# A minibinder against an ImmA/IrrE metallo-endopeptidase, swap by swap

The starting design is a helical minibinder of 69 residues that lays its second helix against an ImmA/IrrE family metallo-endopeptidase from Eubacteriales.

Starting design: SLLPEEDRATDEQIAEIVDEAVAEVGVDTSTPEGRLDFIFLVNAAKNYRVTMSADELRQIARDFLRDDQ

Target: MQALKVLSRADLEAIGERVIRAYAALPGVAGQVLERVDIDHLCHDLLGLQIDYRHLSKDGVKLGLTSFCKIGVEVFPEDGEPEYSEDQFYMLDGKTLLIESELAREGANVGRRNYTVSHESCHHILKLLFPRDYGAQTMERCVHYCYRTRTCARDWEEWQVDTLAGIILLPAGCVQQCMERFGLGSQMRLLNRVFARSDYRRFEEMANYMGVSKTALSIRMSQLGLLKRNDLHDPYALVRIERDEEDEL

Structure prediction before any mutation:
């Protein structure tokens, strides 16, 4: 087994900090307290990337893709439209993020759309920083996909991209500013929709404001040491712990 | 407001502006960090030349690179 480029979470935080510092210095951003990252603006103005929308798979498993080279990728008719009479291809230019069109529809999951854009852009960031480690050596490595469901055998590169994607969408300063804005203070003790409803509502408003999912925000806050206990997906965990302690007596 | 097209920096002038700023500040573009700074400035300049003169772009490039040090 061969090790790829070794980037720790601390390394990825440092990379993200440099990217966000540059974003914050853009004329349309500078001079304001940064609370949110407009990922489309960052991609376009800082990274020189374009974002476009197509239906990427018949079964909906592909959320996004990008390439480092000029290459055609197959695209499909929207839900409820007839099959094409012949295969249709989108010609990528090596600077395009192609996003699943369902994610752009009114009422769509804004957080998933923003995370997918960030994920694809981070392939470009790592390739720019470490072209020998992340650059395309073959046509198969020229195209990168973001899938709806992650596999258990996710490679090291995808872990780094996912980690960096969250860092760029949710920089430490933005999270801290928004916690103050939404009345969560400097640290949140418990995220639990049943046993801490008031703070849960504030957290939910914060996630909506920042354009991210509750899951993504909770993970990021935990990474930053700003969330002590995360019961987002198991609100009755506190009851289980108490029962277990009673059983041992 | 928008600058007339004839007053906008060309791609060649943008490359020169960024090269000059890199050399003045002493950024090492052979490193990953220096490469990112170079790419970020070129992209930003290409987007902001429609409202900013070449002299304004020069000053912003210097300031950006010094703040990054």

Along helix 2, the binder's P32, R35, L36 and I39 meet a hydrophobic patch at target L128, L129 and F130. Binder F40 rests against target V19, A22, L46 and L47, while binder N43, A44 and Y48 form hydrogen bonds around target D45 and L46. Binder D37 pairs with target R18, and helix 3 adds contacts through F64 and D68.

All structures and outcomes here are computed predictions, with nothing measured in a laboratory.

## Trial 1

Problem: What does P32Y, an aromatic ring near the start of helix 2, do?

Solution: It ranks worse than the start. Proline lies against target L129 and F130, but the tyrosine variant cannot be placed reliably, so its contacts offer no explanation.

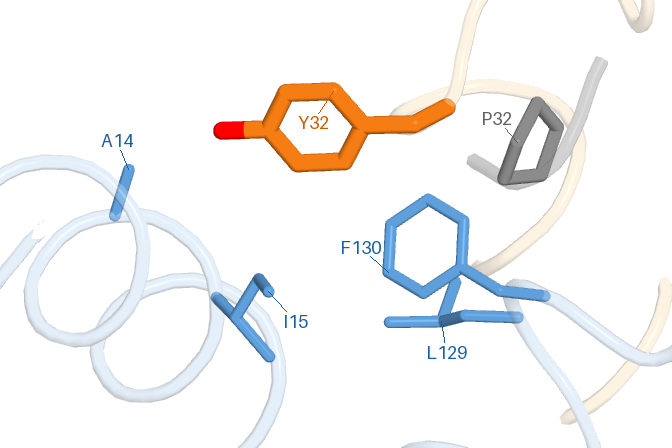
P32Y, with the old side chain gray, the new one orange, and target A14, I15, L129 and F130 blue. These views use one predicted model apiece and draw its polar contacts as dashes; the text follows the consensus of the predictions, so the two can differ.

## Trial 2

Problem: How does P32L fare alongside M52W, in the loop after helix 2?

Solution: The pair is a predicted loss. The original proline touches target L129 and F130, and the methionine touches target P27. The variant's placement is uncertain, and either larger side chain could be responsible.

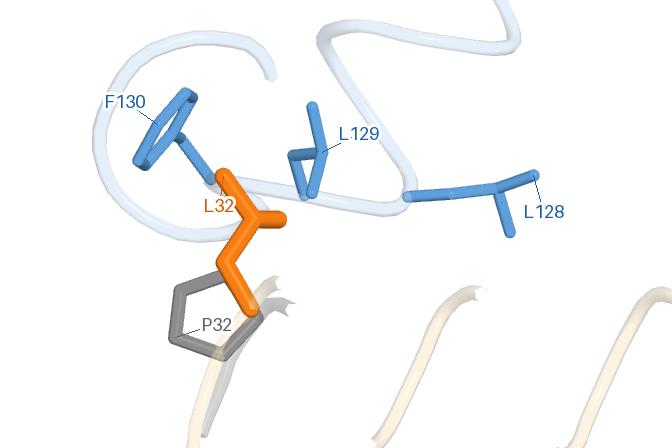
P32L laid onto the earlier design's pose, beside target L128, L129 and F130.

## Trial 3

Problem: What follows when D68V removes a charge from helix 3?

Solution: A large predicted gain makes this the running best. Aspartate forms salt bridges with target R18 and R21; valine instead packs against target R21 and A22, with a backbone hydrogen bond to R21. Binder N43, N47 and I60 also gain contacts with target G48, H44 and P27, respectively. Nonpolar packing seems to suit this spot better than charge pairing.

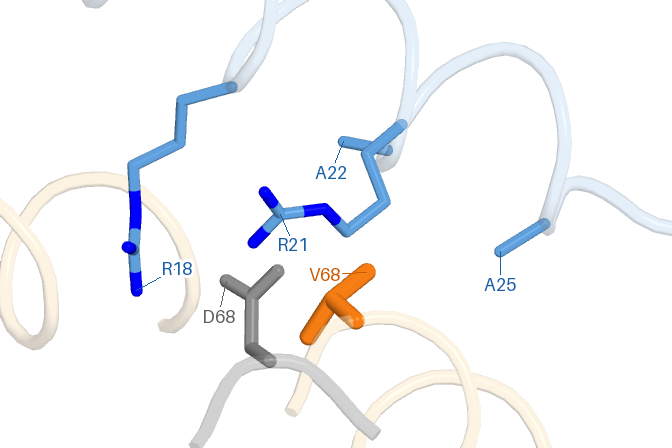
D68V with target R18, R21, A22 and A25.

## Trial 4

Problem: What if V68G removes that side chain altogether?

Solution: The design ranks far worse, so valine stays. Glycine only grazes target R18, and the contacts just gained elsewhere disappear. This suggests that valine contributes its own packing, and perhaps helix stability relative to glycine, beyond removing a charge.

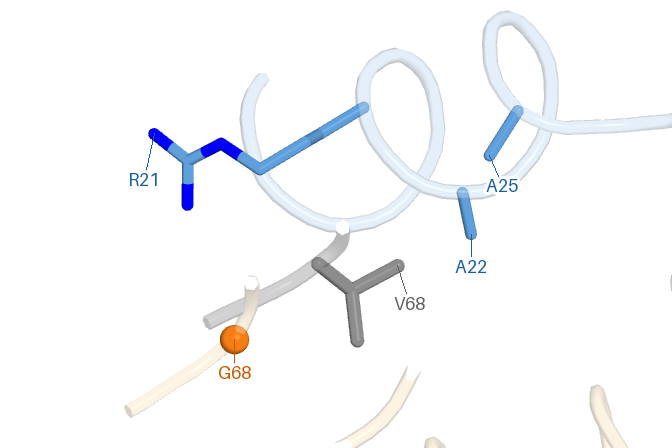
V68G with target R21, A22 and A25.

## Trial 5

Problem: How do A23E in helix 1 and R35Q in helix 2 compare with the running best?

Solution: Together they are predicted to be harmful. Position 23 has no stable target contact either way. Glutamine gives up arginine's hydrogen bond to the backbone of target L129, and binder D67 leaves target A25. The lost bond may matter, but neither swap is tested alone.

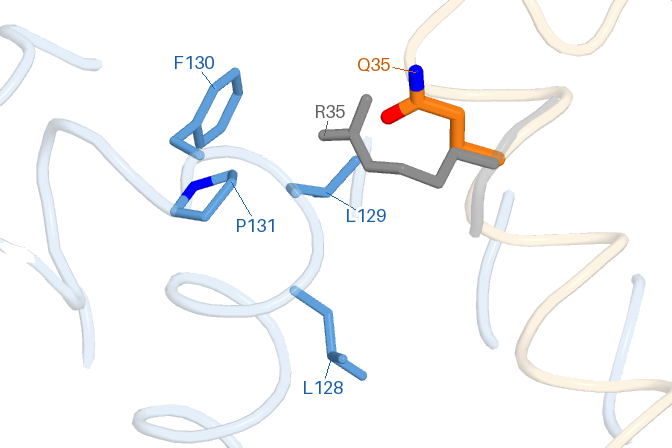
R35Q with target L128, L129, F130 and P131.

## Trial 6

Problem: What happens when L36Y enlarges one helix 2 side chain and F40V shrinks another?

Solution: The predicted loss is large. Leucine covers target L128 and L129, and phenylalanine spans target V19, A22, L46 and L47. No dependable arrangement emerges for the variant, plausibly because the hydrophobic center of the interface is disturbed.

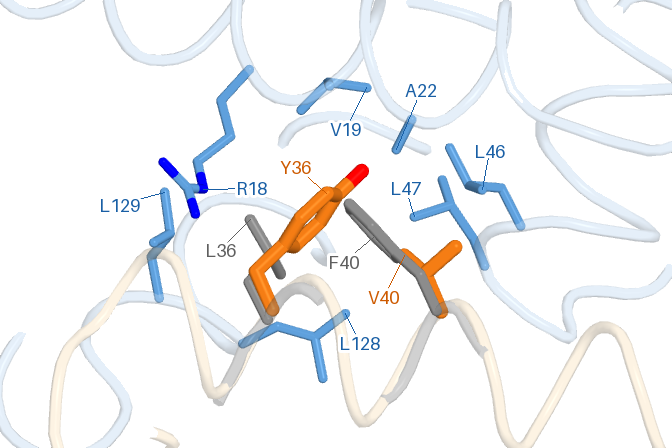
F40V and L36Y laid onto the earlier design's pose, among target V19, A22, L46, L47, L128 and L129.

## Trial 7

Problem: What do two alanines do, N47A in helix 2 and D67A in helix 3?

Solution: They are predicted to be helpful, and both join the running best. Position 47 trades a hydrogen bond to the backbone of target H44 for packing against target D45. Position 67 goes from resting on target A25 to merely brushing it and R21. Alanine's preference for helices may contribute, though the credit cannot be divided.

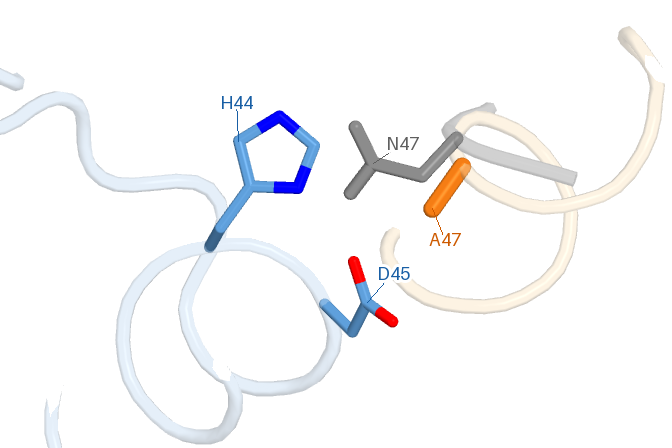
N47A with target H44 and D45.

## Trial 8

Problem: How does helix 2 respond to L36H?

Solution: The variant ranks far worse. Leucine's fit against target L128 and L129 gives way to an uncertain placement of the binder. A polar ring is probably a poor partner for those leucines.

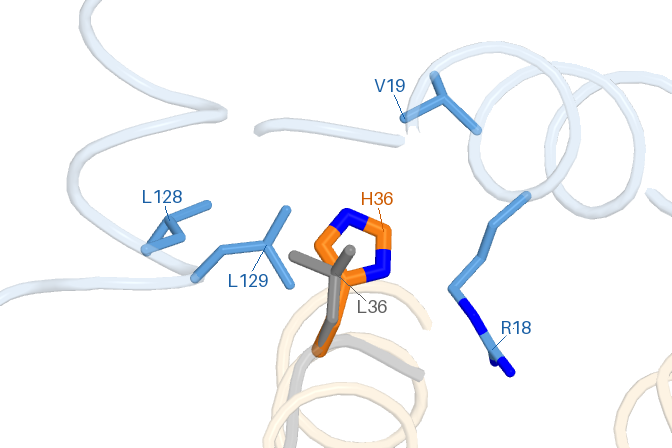
L36H laid onto the earlier design's pose, near target R18, V19, L128 and L129.

## Trial 9

Problem: What comes of adding positive charges to helix 2 with I39R and A47K?

Solution: The result is a predicted loss. Arginine still touches target L128, and lysine reaches target H44 as well as D45, without a salt bridge. Binder P32 gains target F130, while binder R35 loses its hydrogen bond to the backbone of target L128. Either new charge may be poorly compensated.

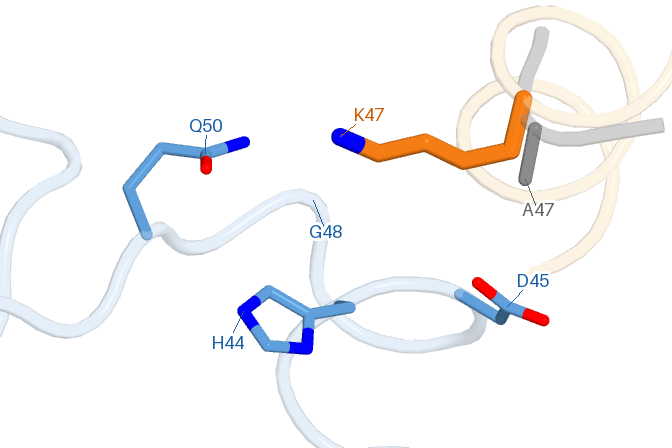
A47K with target H44, D45, G48 and Q50.

## Trial 10

Problem: And if A47K is paired with L36F?

Solution: This pair is predicted to be very harmful. Phenylalanine keeps target L128 and L129 and adds V19 and I125, while lysine keeps target D45 and hydrogen-bonds to H44. The added contacts do not explain the drop. Crowding beside binder F40 is one possibility, and a cost from lysine is another.

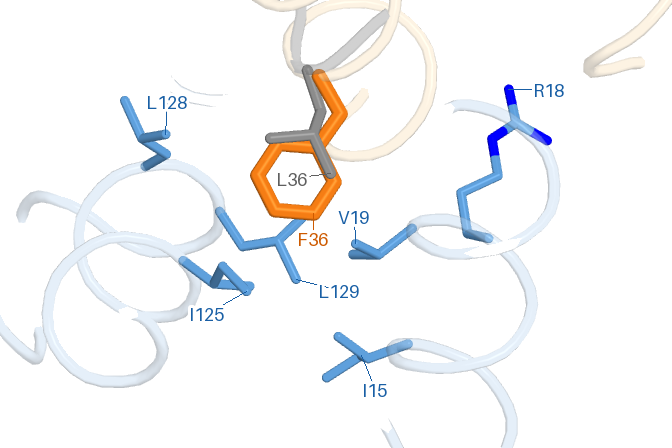
L36F with target V19, I125, L128 and L129.

## Trial 11

Problem: What if F40L takes a ring from helix 2 while I60F adds one to helix 3?

Solution: The design ranks better and becomes the running best. Leucine retains only target L46 from the old ring's contacts, whereas position 60 now covers target L26 as well as P27. Binder P32 and V68 gain contacts, and binder R35 and F64 lose some. The bulk may be better distributed, but neither swap is isolated.

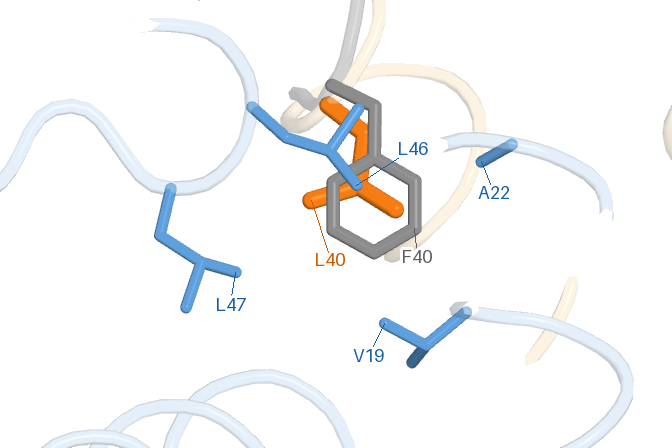
F40L with target V19, A22, L46 and L47.

## Trial 12

Problem: Does trimming a helix 2 side chain with I39V matter?

Solution: It is predicted to be harmless, with no real gain, so isoleucine stays. Both residues lean on target L128, suggesting that the extra carbon adds little.

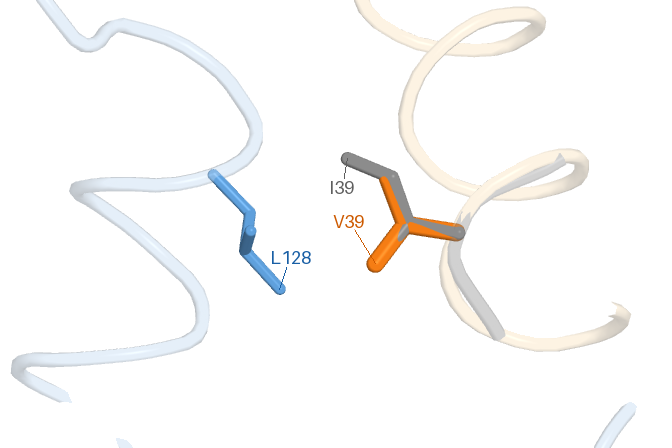
I39V with target L128.

## Trial 13

Problem: How do N43I in helix 2 and F60K in helix 3 fare?

Solution: They bring a large predicted loss. Isoleucine still touches target L46 and L47, but its side chain cannot make asparagine's hydrogen bonds to their backbone. Lysine lets go of target L26 and P27. Binder A44 and V68 also lose backbone hydrogen bonds, although binder F64 regains target A25. Lost polar anchoring and lost packing could both contribute.

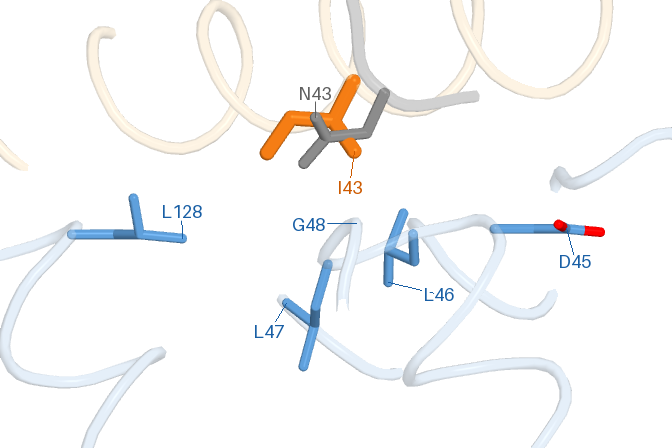
N43I with target D45, L46, L47 and G48.

## Trial 14

Problem: What is the effect of L36R with A44G, both in helix 2?

Solution: The variant ranks far worse. In the running best, leucine meets target L128 and L129, and alanine's backbone bonds to that of target D45. The variant has no trustworthy placement. A charge in a hydrophobic patch, a helix loosened by glycine, or both could explain this.

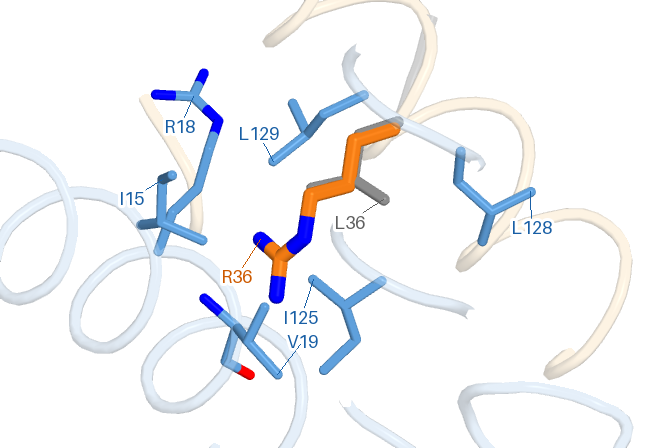
L36R laid onto the earlier design's pose, near target R18, V19, I125, L128 and L129.

## Trial 15

Problem: What does L36F do in the present running best, together with A23E?

Solution: It ranks about the same, and neither swap is kept. Position 23 still has no stable contact, while phenylalanine adds target R18, V19 and I125 to L128 and L129. The contrast with trial 10 might reflect room left by the smaller binder L40, or the absence of binder K47.

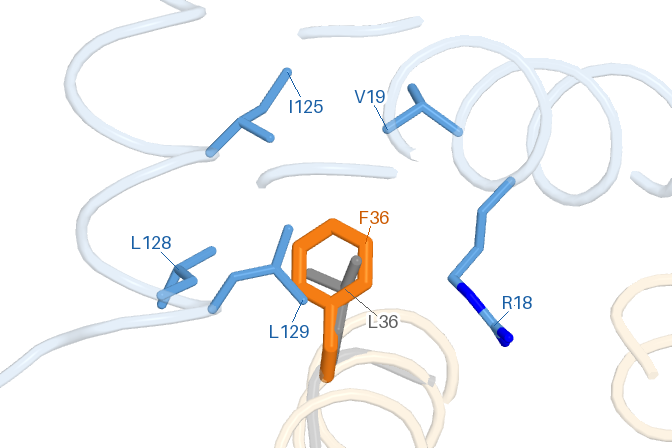
L36F with target R18, V19, I125, L128 and L129.

## Trial 16

Problem: What if L36F comes with R35Q instead?

Solution: The pair is predicted to be harmless, leaving the running best unchanged. Phenylalanine makes the same wider contacts, glutamine drops the bond to the backbone of target L129, and binder P32 leaves target F130. Either that bond matters little here or the ring makes up for it.

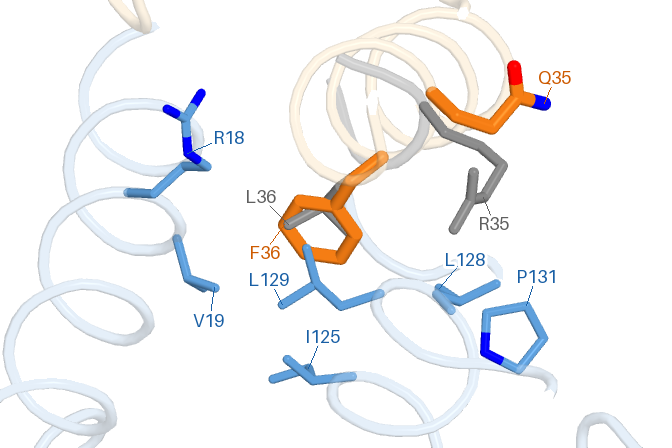
L36F and R35Q with target R18, V19, I125, L128, L129 and P131.

## What this target wants from a binder

The overall best is the design from trial 11, carrying F40L, N47A, I60F, D67A and D68V. It ranks far better than the start, with a confidently predicted interface.

Final design: SLLPEEDRATDEQIAEIVDEAVAEVGVDTSTPEGRLDFILLVNAAKAYRVTMSADELRQFARDFLRAVQ

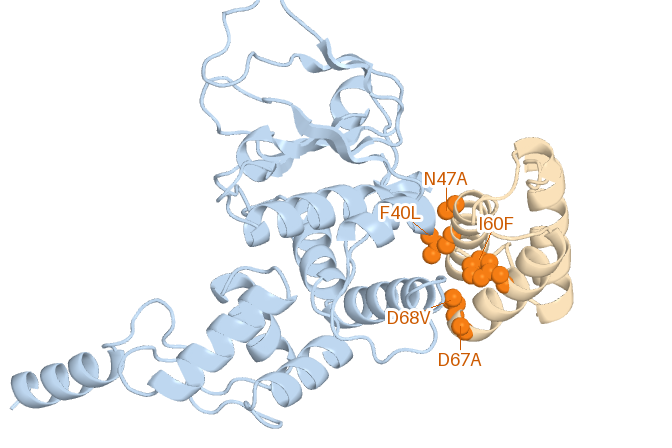
The whole final complex, with the target pale blue, the binder pale orange and the side chains that differ from the start as orange spheres.

The predictions favor a hydrophobic face on helix 2: leucine at 36 against target L128 and L129, isoleucine or valine at 39, and leucine at 40 paired with phenylalanine at 60 in helix 3, which covers target L26 and P27. Phenylalanine at 36 is tolerated in that setting. Valine at 68, against target R18 and A22, gives the clearest gain from a single swap.

Around this face, the favored design keeps binder P32, the D37 salt bridge to target R18, and hydrogen bonds from binder N43, A44 and Y48 around target D45 and L46, with alanines at binder positions 47 and 67.

The predictions disfavor tyrosine at 32, histidine at 36, and glycine or aspartate at 68. Positive charges at 36, 39, 47 and 60 also look best avoided, though each is tried only alongside another swap.